Engineer: The target is the helical bundle domain of a signal recognition particle SRP54-type protein from Candidatus Marsarchaeota, and the binder is a nanobody.

Target: MGAVLKSSEFVKEVEQALADVIGSVSASVVVQQALARAERIQSFPEVFEELCNSLFGTSSGVLIKEVTKTIAKKRGIVRANISLKELFDTISQKTL

Starting nanobody: EVQLVESGGGLVQPGGSLTLSCAASGSIISGSVLAWYRQAPGKKRELVAGIAEDGFTVYADSVKGRFTISRDNAKNSVYLQMNSLRAEDTAVYYCAVQGLGPGSKEHWGQGTLVTVSS

Where is the site?

Analyst: It lies within target V21 to R37 and L51 to L63, mostly helical and rich in hydrophobic side chains. Numbering is sequential along each chain, with no antibody scheme. All structures and outcomes here are computed rather than measured, so real binding may differ.

Engineer: Does G50P in CDR2 favour binding or disfavour it?

Analyst: The prediction disfavours it. Binder G50 grazes target V29, and the mutant has no reliable pose. Proline may crowd that spot or strain the backbone.

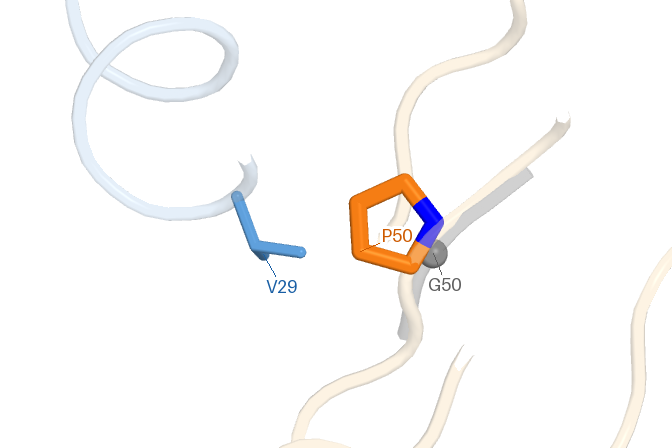
G50P laid onto the earlier pose near target V29, with the old side chain gray, the new orange and the target's residues blue. Each close-up shows one of several predicted models, with close polar atoms joined by dashes; only those that persist from model to model count as bonds in the text.

Engineer: Would F56S in the binder's CDR2 compromise its hold?

Analyst: Yes, the predicted hold weakens. The ring rests on target Q33, and with serine the binder's placement is uncertain, perhaps because nothing makes up for that packing.

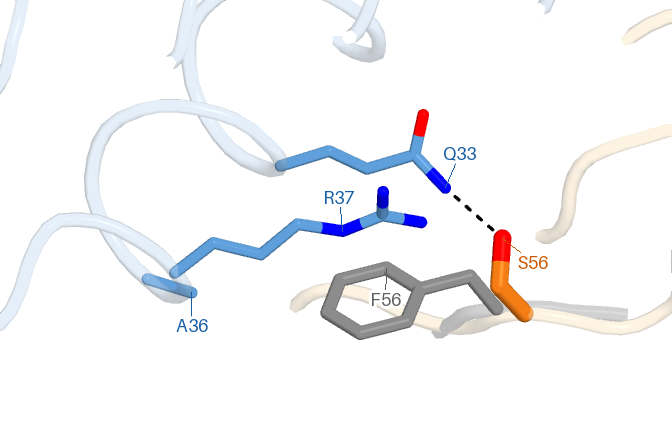
Binder F56S with target Q33, A36 and R37.

Engineer: Does P102F in CDR3 improve binding?

Analyst: Yes, as modelled. Proline contacts target V21 and I22; phenylalanine keeps both and reaches target F56, S59 and L63. The ring seems to fill a largely hydrophobic patch that proline cannot span. This becomes the best design so far, the base for what follows.

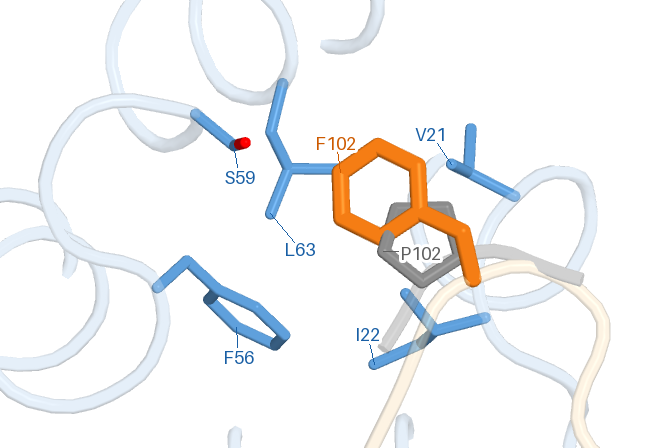
P102F with target V21, I22, F56, S59 and L63.

Engineer: Would you keep the V58N mutant or drop it?

Analyst: Drop it; predicted binding suffers badly. This CDR2 valine lies against target Q32 and Q33, while asparagine yields no dependable pose. Glutamines have nonpolar stems, which probably suit valine better than a polar amide.

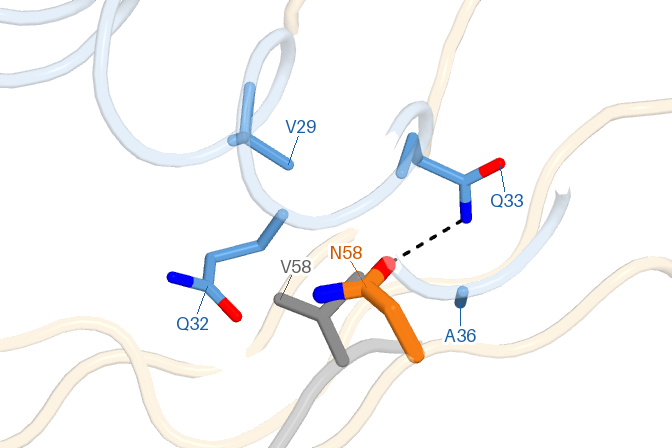
V58N with target V29, Q32, Q33 and A36.

Engineer: Is S104G with E106D, both in CDR3, something I'd regret ordering?

Analyst: Probably; computed binding gets far worse. Binder S104 has no stable contact, whereas E106 hydrogen-bonds to target S24 and lies against S24 and V25. The mutant cannot be placed reliably. Glycine may loosen the loop and aspartate may fall short, but their effects aren't separated here.

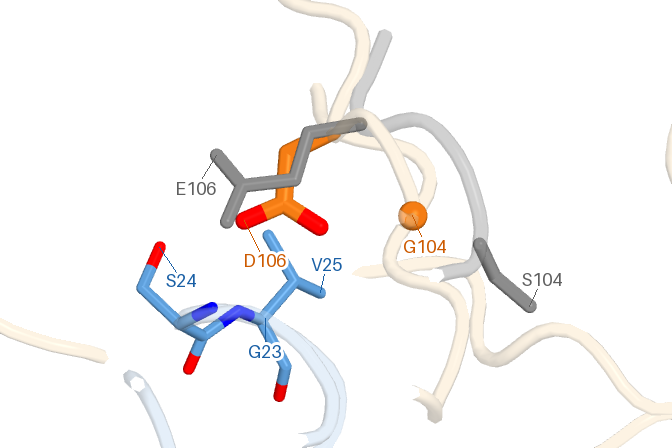
S104G and E106D laid onto the earlier pose, with target G23, S24 and V25.

Engineer: Does G99P in CDR3 help or hurt?

Analyst: It helps in the prediction, and joins the best design so far. Glycine's backbone hydrogen bond to target S26 gives way to a light touch, and binder F102 loses target I22. The contacts don't explain the gain; proline may stiffen the loop in a useful shape.

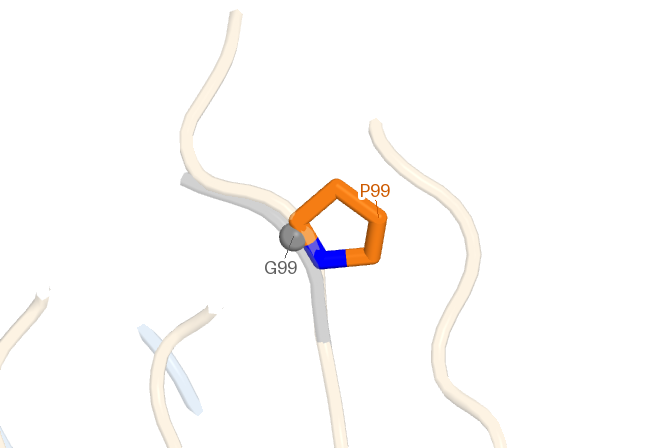
G99P, with no target residue close enough to be drawn.

Engineer: Does A52L with F56S in CDR2 favour binding or disfavour it?

Analyst: The pair favours predicted binding, and both carry forward. Binder A52 only brushes target V29 and Q33, whereas leucine packs against them. Binder S56 keeps the ring's contact with target Q33, gives up A36 and hydrogen-bonds to R37. Target Q33 also trades a hydrogen bond with binder D54 for one with the T57 backbone. Since F56S alone does worse in the starting design, serine's value may depend on its surroundings, or leucine may outweigh its cost.

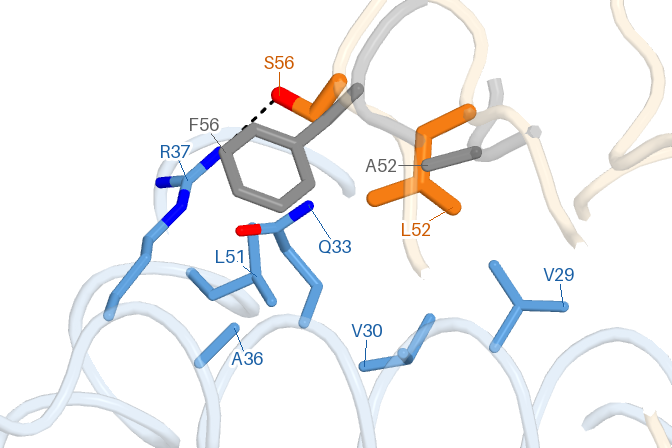
A52L and F56S with target V29, Q33, A36 and R37.

Engineer: Would A35F in CDR1 with Q98Y in CDR3 compromise the hold?

Analyst: Yes, it is expected to weaken greatly. Binder A35 skims target V25 and V29. Binder Q98 rests on target G23 and V25, and hydrogen-bonds to the V25 and S26 backbone and the S26 side chain. No trustworthy pose remains; the rings may overcrowd this area and disrupt those bonds.

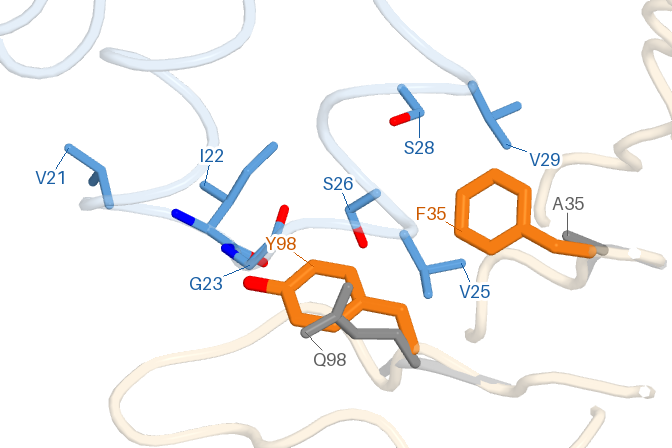
A35F and Q98Y laid onto the earlier pose, with target G23, V25, S26 and V29.

Engineer: Does L100W in CDR3 improve binding?

Analyst: No, modelled binding gets worse. Leucine sits on target L55 and F56, and tryptophan adds S26 and V30. However, binder D54 loses its salt bridge to target R37, and binder S56 loses target Q33 and R37. The extra bulk may shift CDR2 out of position.

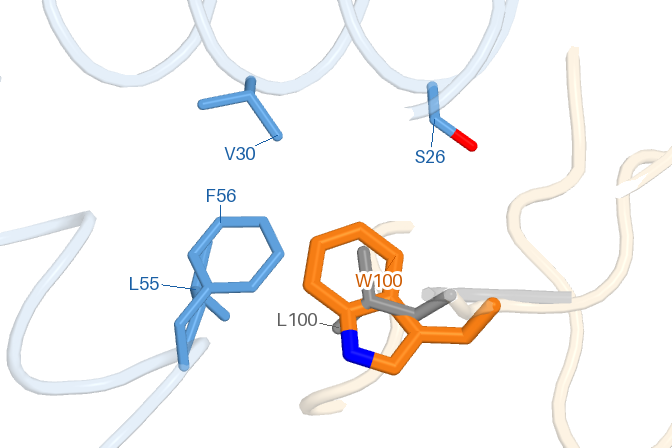
L100W with target S26, V30, L55 and F56.

Engineer: Would you keep or drop Q98W?

Analyst: Drop it; predicted binding falls sharply. With tryptophan in this CDR3 position, the binder has no clear placement. The large ring probably cannot reproduce glutamine's hydrogen bonds to target V25 and S26.

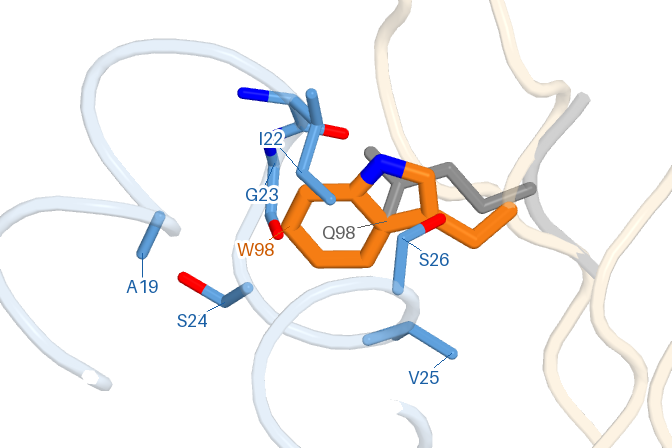
Q98W laid onto the earlier pose, with target G23, S24, V25 and S26.

Engineer: Would I regret ordering G50F with F102R?

Analyst: Probably; computed binding is far worse, and the pose is unreliable. A ring at binder position 50 may collide with target V29, while arginine brings charge to where binder F102 meets target V21, F56 and L63. Either replacement could be responsible.

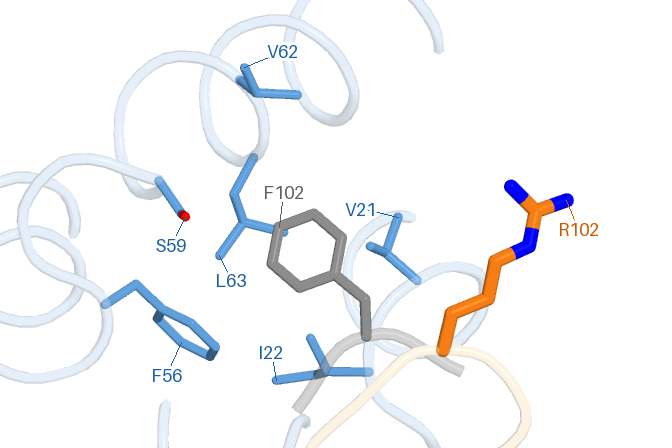
F102R laid onto the earlier pose, with target V21, F56, S59 and L63.

Engineer: Does G50Y with F102I help or hurt?

Analyst: It hurts predicted binding severely, leaving the placement uncertain. Tyrosine may not fit where glycine grazes target V29, and isoleucine may cover less of the patch around target F56 and L63. Again, the effects can't be separated.

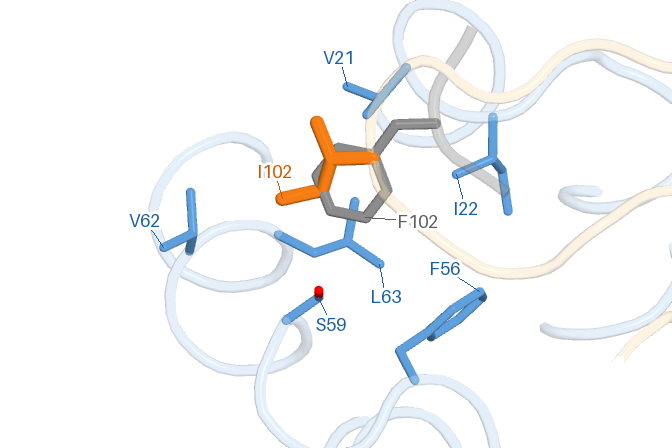
F102I with target V21, F56, S59 and L63.

Engineer: Does L34A in CDR1 with E106D favour binding or disfavour it?

Analyst: Neither, the prediction suggests, so the best design so far stands. Binder position 34 has no lasting target contact either way. Aspartate loses glutamate's hydrogen bond to the target S24 backbone and only brushes V25, while binder S56 loses target Q33 and R37. The contacts don't explain why this costs so little, but it hints that S104G mattered in the earlier pair.

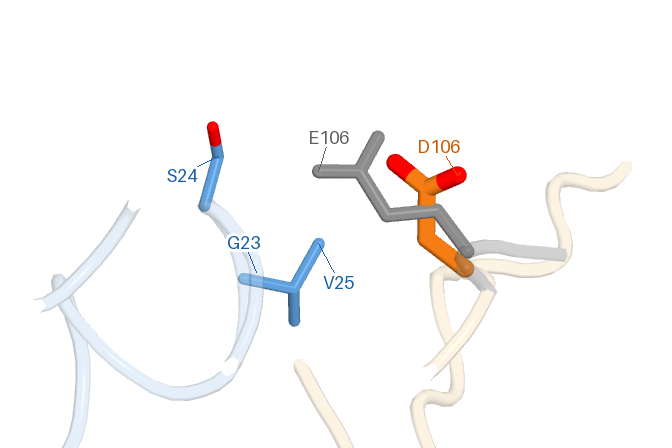
E106D with target G23, S24 and V25.

Engineer: Would L52V in CDR2 compromise the hold?

Analyst: Yes, the modelled hold loosens. Leucine presses against target V29 and Q33, but valine scarcely reaches V29. Target Q33 also loses its contacts with binder S56 and T57. Leucine's length seems to help seat this loop.

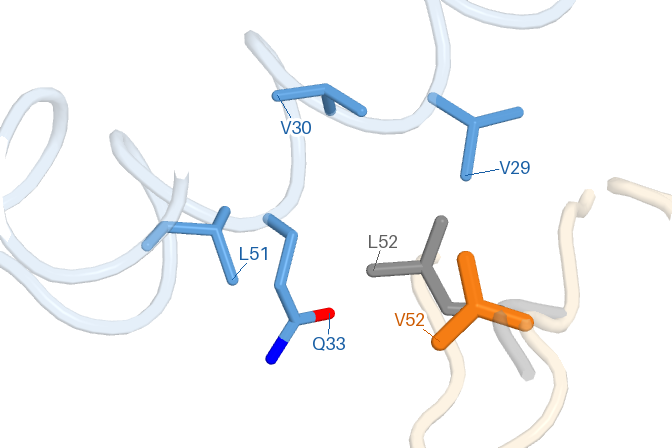
L52V with target V29, V30, Q33 and L51.

Engineer: Does A35R in CDR1 improve binding?

Analyst: No, predicted binding is far worse. Alanine lightly touches target V25 and V29, and arginine leaves no credible pose. A long, charged side chain probably has neither room nor a partner beside those valines.

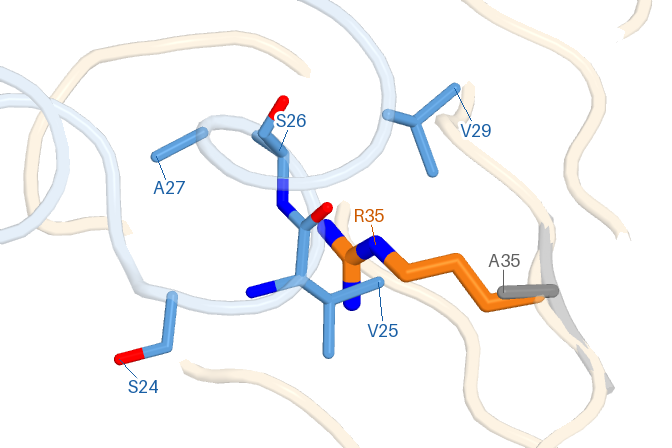
A35R laid onto the earlier pose, with target V25, S26 and V29.

Engineer: Would you keep or drop L100F with F102L in CDR3?

Analyst: Drop it; computed binding suffers greatly. Binder F100 keeps leucine's contacts with target L55 and F56, but binder L102 only skims target V21 and I22, giving up F56, S59 and L63. CDR2 also loses its bonds to target R37. The missing ring at 102 is a plausible cause, though it isn't isolated.

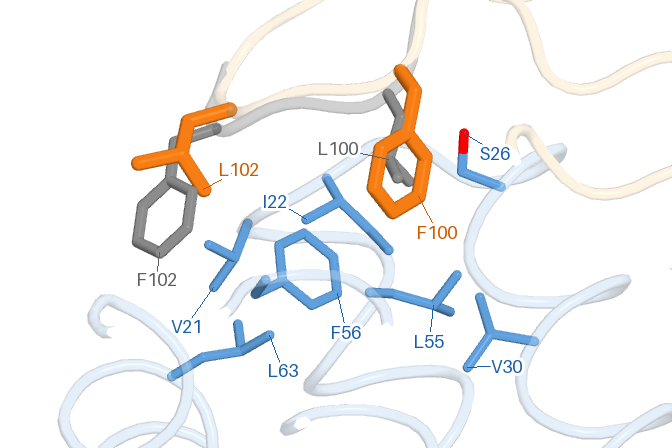
L100F and F102L with target V21, I22, L55, F56 and L63.

Engineer: Is G101S in CDR3 something I'd regret ordering?

Analyst: Not really; predicted binding is about the same, and it isn't carried forward. Both residues just graze target V21, I22 and F56, though binder F102 regains target I22. There appears to be room for a small side chain.

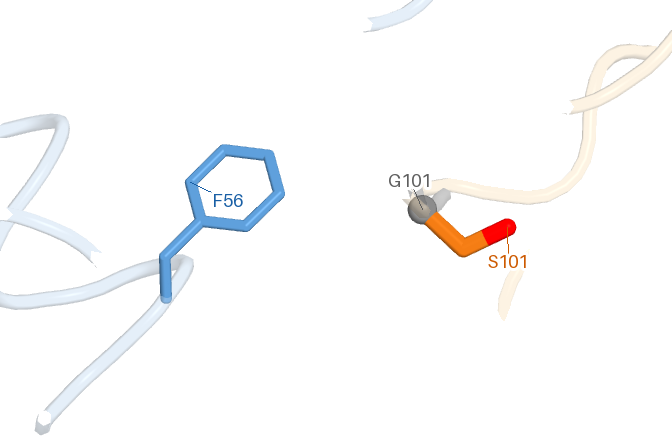
G101S with target F56.

Engineer: Does V33N in CDR1 with D54Q in CDR2 help or hurt?

Analyst: It hurts, as modelled. Asparagine adds a hydrogen bond to target S26 but loses valine's packing against V29. Glutamine trades the salt bridge with target R37 for contact with L55, and target Q33 loses binder S56 and T57. The new contacts apparently don't repay those losses.

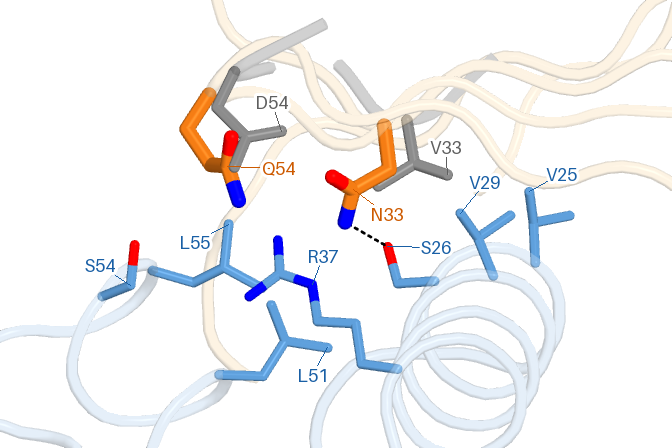
V33N and D54Q with target S26, V29, R37 and L55.

Engineer: Which design is best overall?

Analyst: The one carrying A52L, F56S, G99P and P102F. Its predicted binding is far better than the start's, and its interface is modelled with confidence.

Final nanobody: EVQLVESGGGLVQPGGSLTLSCAASGSIISGSVLAWYRQAPGKKRELVAGILEDGSTVYADSVKGRFTISRDNAKNSVYLQMNSLRAEDTAVYYCAVQPLGFGSKEHWGQGTLVTVSS

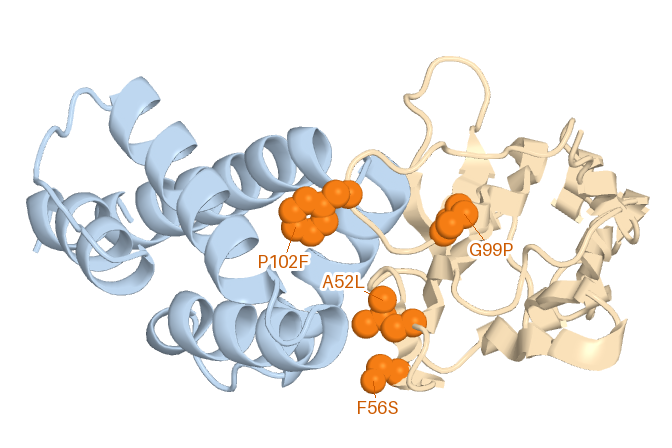
The final complex, with the target pale blue, the binder pale orange and the side chains that differ from the start as orange spheres.

Engineer: What does this target want from a binder?

Analyst: In CDR3, the predictions favour phenylalanine at 102 against target V21, F56 and L63, leucine at 100 against target L55 and F56, proline at 99, and glutamine at 98 hydrogen-bonding to target V25 and S26. In CDR2, they favour nonpolar L52 and V58 along target V29, Q32 and Q33, with binder D54 and, alongside L52, S56 bonding to target R37. Binder V33, Y37, L47 and W108 add packing between target V25 and V29.

They favour keeping binder positions 35 and 50 small, although the bulky replacements at 50 come only in pairs. They disfavour rings at 98, tryptophan at 100, a shorter side chain at 52 and a polar amide at 58.